The binder covered a patch of Jeotgalibaca acylphosphatase made up of a glycine-rich loop, the helix that follows it, a second loop bearing a proline and a phenylalanine, and parts of the nearby strands.

Target sequence: MKKKMIVVKGRVQGVGFRYVTKQLADELEIKGTVANQDDGSVYIEAQGSDEQMERFITKLKNNPTPFSKVETIDITDSEKLDNFISFKITN

Starting sequence of the 90-residue minibinder: SDDDLYPVTREGLVEFMRRIKVPEKMIEKLGNALKRKLKRAKSEKERRRIFRKAKKLVREAKKIIDMAEAKGDDFLDELADSVEEVIESL

Binder helices 3 and 4 lay around target F67, with helix 3 extending to target Y19 and helix 4 to target R11. Each round made one or more swaps in the binder, always starting from the running best. All structures and outcomes described here were computed and remain unverified by experiment.

## Round 1

The swaps were K35→E in helix 2, and K63→R and M67→L in helix 3. Neither lysine had a steady target contact, while M67 touched target Y19. Together the swaps boosted predicted binding and were kept. R63 hydrogen-bonded to target Q23, and L67 touched both Y19 and Q23. Arginine's longer reach may have helped, though no swap was tested alone.

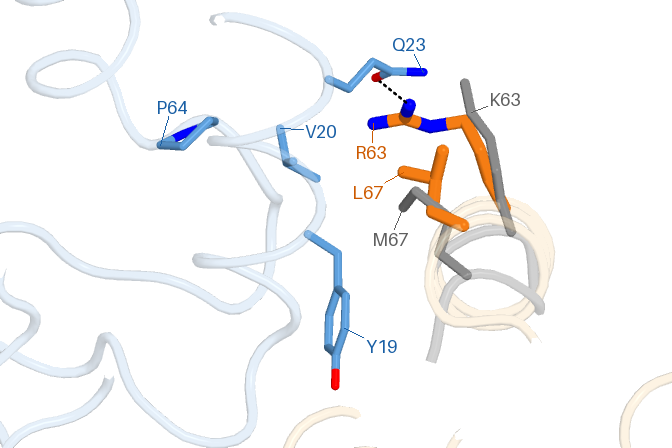
M67→L and K63→R beside target Y19 and Q23, with old side chains gray, new ones orange and target residues blue. The close-ups each come from a single predicted structure, whose polar contacts are dashed; some don't hold up in repeat predictions, and the text doesn't count them.

## Round 2

L57→F changed a helix 3 leucine resting on target P66 and F67, and E85→M replaced the helix 4 salt-bridge partner of target R11. The prediction was a large regression from the running best. The binder could not be placed reliably, perhaps because the ring crowded the target loop or because methionine cannot pair with a charge.

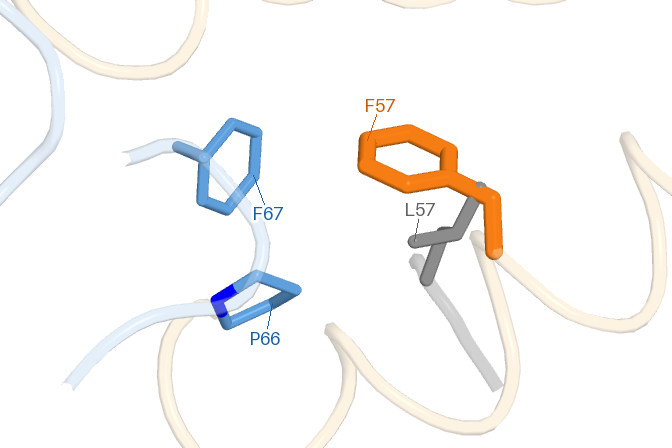
L57→F beside target P66 and F67.

## Round 3

This round combined A61→L, E78→L, S82→H and V83→F. A61 and V83 had touched target F67, E78 had touched target G14, and S82 had hydrogen-bonded to the G14 backbone. According to the prediction, the binder became worse at holding the target. H82 traded that bond for contacts with target R11, V15 and F67, while the other three kept their partners. Binder L57 lost target F67 and binder I64 lost target G16, suggesting that added bulk disturbed the fit.

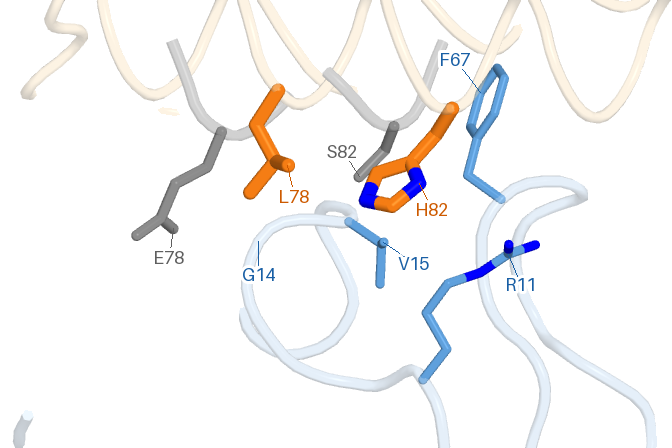
S82→H and E78→L near target R11, G14, V15 and F67.

## Round 4

In helix 3, R59→K changed a residue with no steady target contact, and K71→L one lying against target Y19. With both swaps, predicted affinity rose, and they were carried forward. L71 touched target Y19 and K22. In the adjoining binder loop, D73 gained packing and a hydrogen bond with Y19, and F75 reached target G14. Leucine plausibly helped this loop settle.

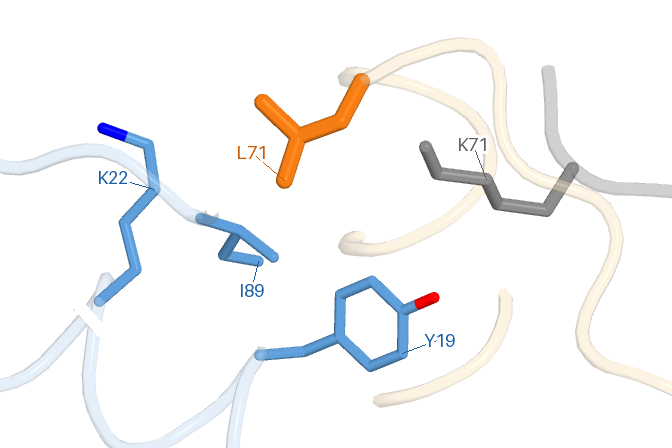
K71→L near target Y19, K22 and I89, with the old binder laid onto the new pose.

## Round 5

A61→L and V86→I altered two contacts with target F67. Alongside them, R63→D replaced the hydrogen-bond donor to target Q23, and L67→F a leucine touching target Y19 and Q23. The set strongly disfavored predicted binding. No dependable pose emerged. Aspartate is short and of opposite charge to arginine, and the larger residues may have crowded the interface.

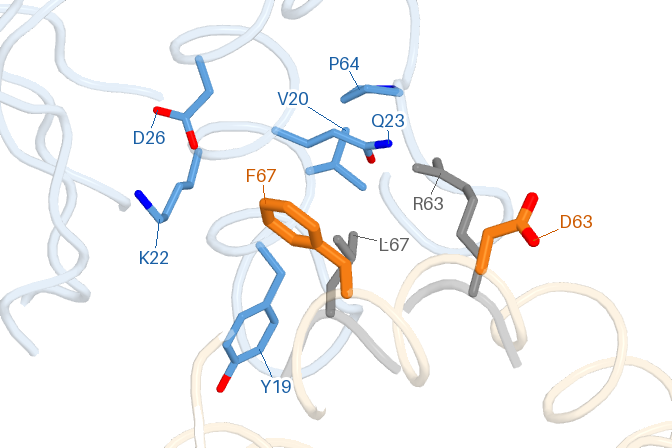
L67→F and R63→D near target Y19, Q23 and D26.

## Round 6

A61→W, L79→S and V83→F changed three residues around target F67, while E85→N changed the partner of target R11. In this binder, the swaps sharply reduced predicted binding. The bound arrangement was uncertain, but two large rings and a polar serine probably made a poor pocket for F67.

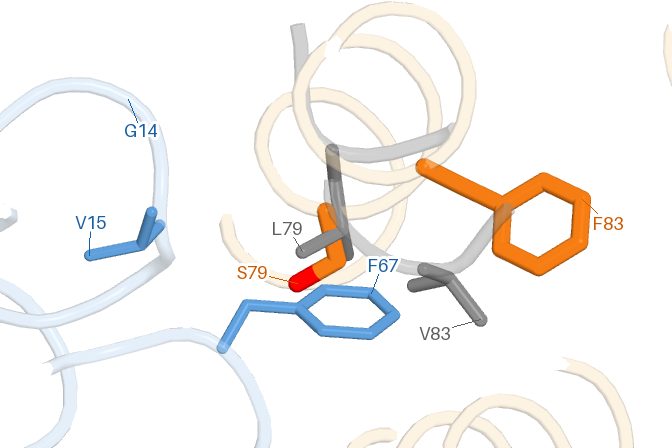
L79→S and V83→F near target G14, V15 and F67.

## Round 7

E60→I replaced a helix 3 glutamate lying on target P66 and F67, and L71→Y the leucine on target Y19 and K22. The computed result fell far below the running best. I60 kept the same partners, but Y71 made no steady contact, binder D73 lost target Y19, and binder F75 lost target G16. Tyrosine may have displaced the binder loop.

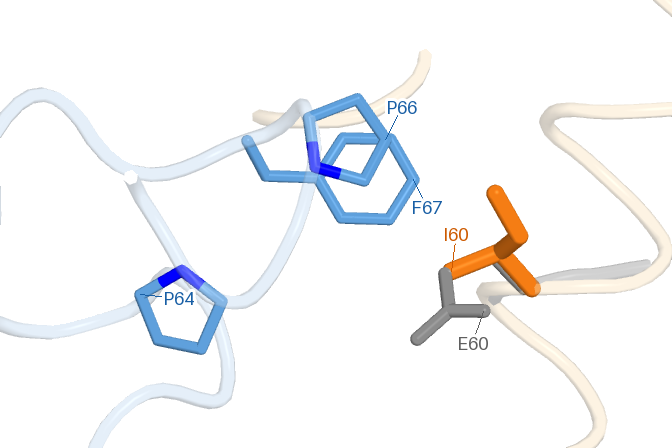
E60→I beside target P64, P66 and F67.

## Round 8

The swaps were L57→Y, A68→Q and L79→A. Both leucines had touched target F67, L57 also met target P66, and A68 sat against target Y19. The binder was predicted to hold the target far less well. With no trustworthy pose, crowding at 57 and 68 and a cavity at 79 remained only possibilities.

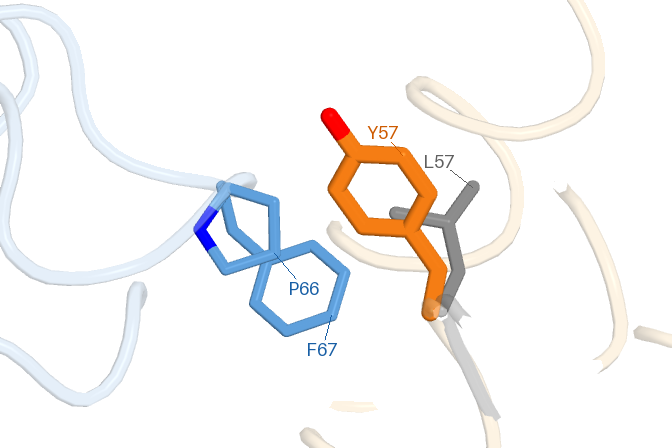
L57→Y beside target P66 and F67, with the variant laid onto the earlier design's pose.

## Round 9

The single swap I64→N changed a helix 3 residue touching target G16, V20, T65 and F67. With asparagine there, expected affinity fell steeply, and the binder had no well-defined placement. Asparagine is similar in size but polar, so this site probably required a hydrophobic side chain: burying an amide without hydrogen-bond partners is costly.

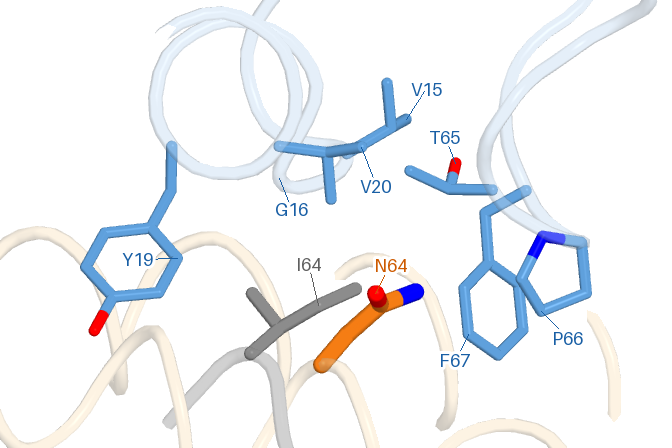
I64→N among target G16, V20, T65 and F67.

## Round 10

F75→Y added a hydroxyl to a loop residue covering target G14, V15, G16 and Y19, and S82→D replaced the serine bonded to the G14 backbone. The pair strongly disfavored modelled binding and gave no reliable complex. Either the hydroxyl or the new charge may have been hard to accommodate beside the target loop.

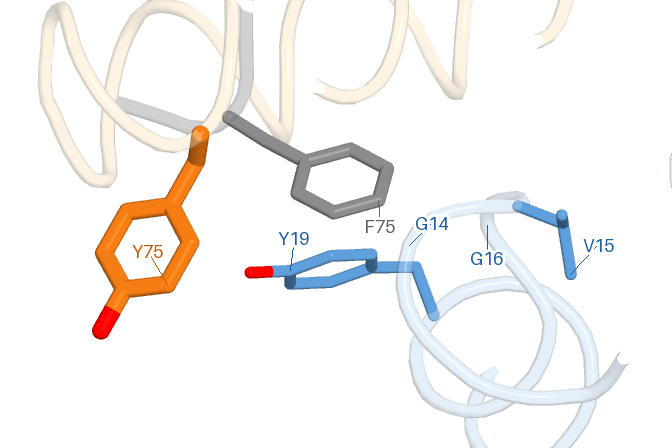
F75→Y near target G14, V15, G16 and Y19, with the variant laid onto the earlier design's pose.

## Round 11

E60→Y, L67→M and E85→D altered the contacts with target P66 and F67, Y19 and Q23, and R11, respectively. These swaps greatly reduced predicted binding. All three positions kept their partners, and Y60 added contact with target T65 and a hydrogen bond to the target P64 backbone. However, binder I64 lost target V20 and T65, and binder L71 lost Y19, so the new contacts may have come at the expense of more useful packing.

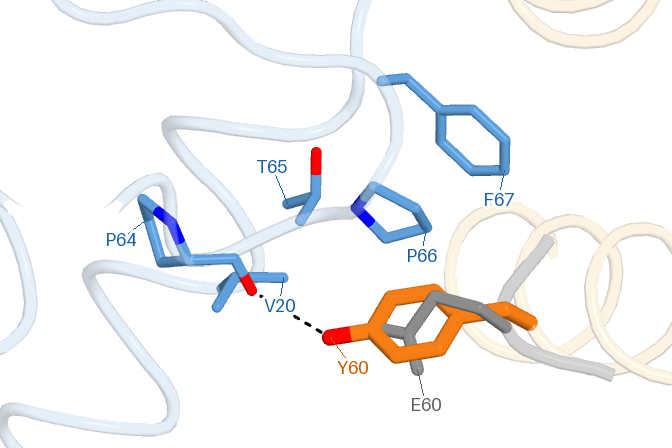
E60→Y beside target P64, T65, P66 and F67.

## Round 12

F75→N alone removed the ring lying over target G14, V15, G16 and Y19. The prediction was an improvement on the running best, and the swap was kept. N75 made no steady target contact, and binder I64 lost target V20, so the contacts did not explain the gain.

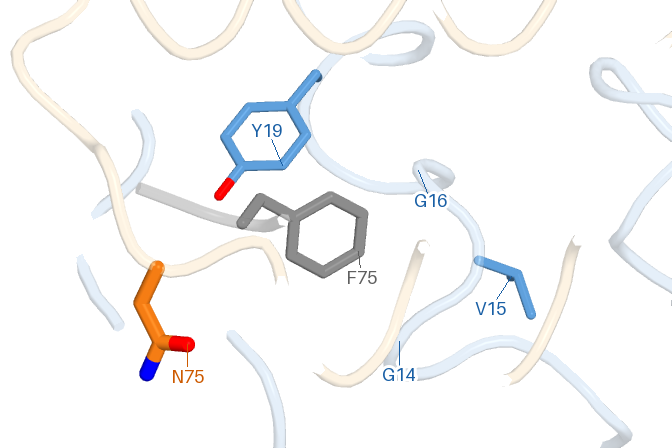
F75→N near target G14, V15, G16 and Y19.

## Round 13

This round combined L71→R, D73→E, N75→F and S82→A. L71 had touched target Y19 and K22, D73 and S82 had hydrogen-bonded to target Y19 and G14 respectively, and N75 had no steady partner. According to the prediction, the binder held the target better, and all four swaps were retained.

E73 kept the Y19 bond and formed a salt bridge with target R18, plausibly through its extra length. R71 lay against target Y19 and I89, although near the like charge of R18. F75 again met G14 and Y19, and A82 touched target R11. Their contributions could not be separated.

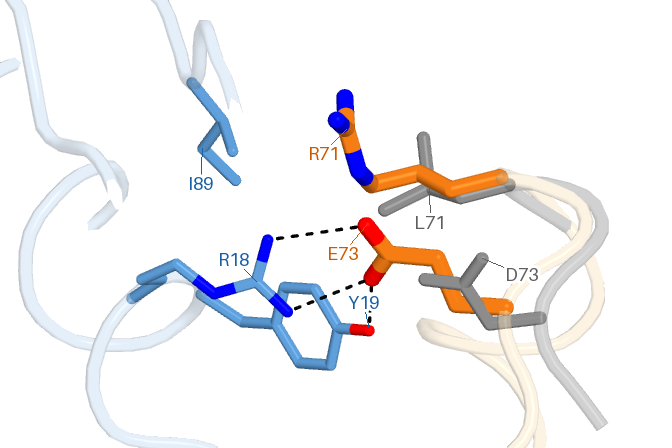
L71→R and D73→E near target R18, Y19 and I89, with the old binder laid onto the new pose.

## Round 14

R71→V shortened the residue on target Y19 and I89, and V86→S made a helix 4 contact with target F67 polar. With this pair, predicted affinity dropped sharply. S86 still touched F67, but V71 had no steady contact and binder E73 lost its salt bridge to target R18. Valine was perhaps too short, and serine a poorer neighbor for an aromatic ring.

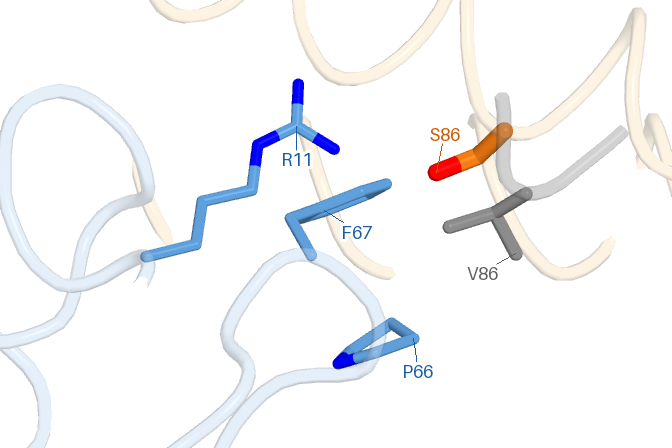
V86→S near target R11, P66 and F67.

## Round 15

The swaps were E73→D, L79→V and A82→V. E73 had bonded to target R18 and Y19, L79 had touched target F67 and shared a backbone hydrogen bond with target G14, and A82 had met target R11. The combination strongly disfavored predicted binding. D73 retained only Y19, V79 lost steady contact, and V82 moved to target V15 and F67. The shorter side chains at 73 and 79 probably lacked reach.

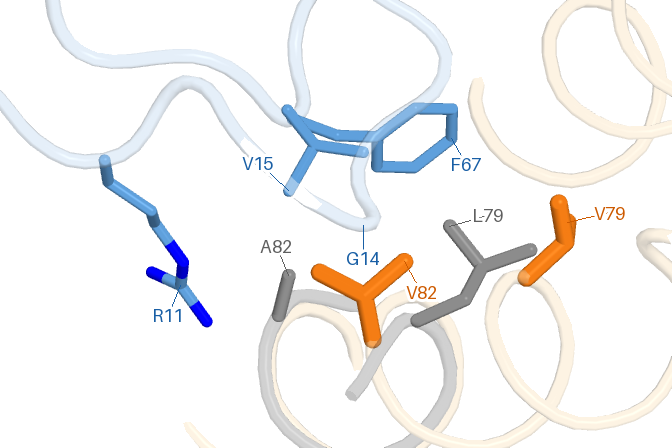
A82→V and L79→V near target R11, G14, V15 and F67.

## Round 16

E60→F, L67→Y and L79→Y placed rings at positions that had contacted target P66 and F67, Y19, and G14 and F67, respectively. In this binder, they greatly reduced predicted binding. The pose shifted: F60 met target V20, T65 and P66, Y67 met target Y19 and K22, and Y79 met target V15 and F67 without the G14 bond. The rings were probably too bulky together for the earlier fit.

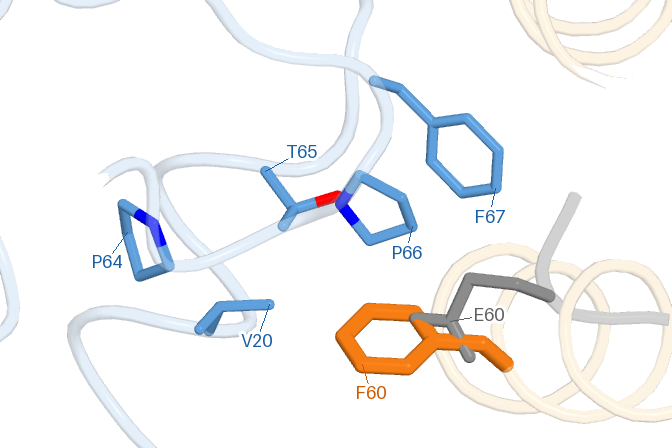
E60→F near target V20, T65, P66 and F67.

## The resulting interface

The best design came from round 13 and was predicted to bind far better than the start. It carried K35→E, R59→K, K63→R, M67→L, K71→R, D73→E and S82→A, and its interface was modelled with confidence.

Final sequence: SDDDLYPVTREGLVEFMRRIKVPEKMIEKLGNALERKLKRAKSEKERRRIFRKAKKLVKEAKRIIDLAEARGEDFLDELADAVEEVIESL

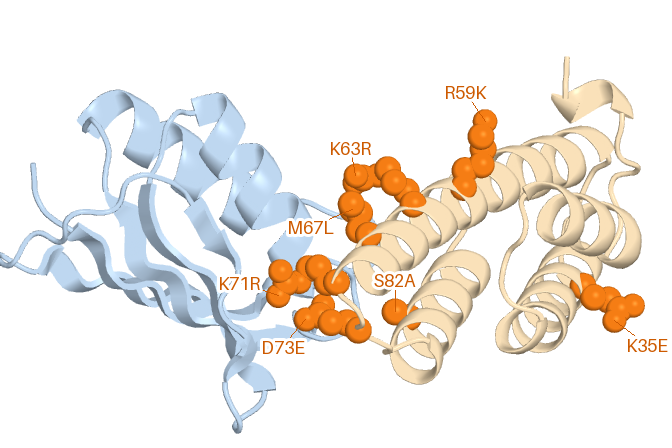
The final complex, with the target pale blue, the binder pale orange and side chains that differ from the start as orange spheres.

The predictions favored an aliphatic pocket around target F67, formed by binder L57, A61, I64, L79, V83 and V86. The evidence was clearest for a hydrophobic residue at 64, the only one of these changed alone. Against target Y19, they favored binder L67 and A68, with leucine or arginine at 71, while the ring at 75 was dispensable in at least one setting.

Around this core, the favored design paired binder R63 with target Q23, and the binder glutamates E73 and E85 with target R18 and R11. It also kept binder E60 beside target P66. The predictions argued against aromatic or polar replacements in the F67 pocket, hydrophobic or aromatic residues at 60, and shortening the salt-bridging glutamates, although most of these cautions rested on swaps made in combination.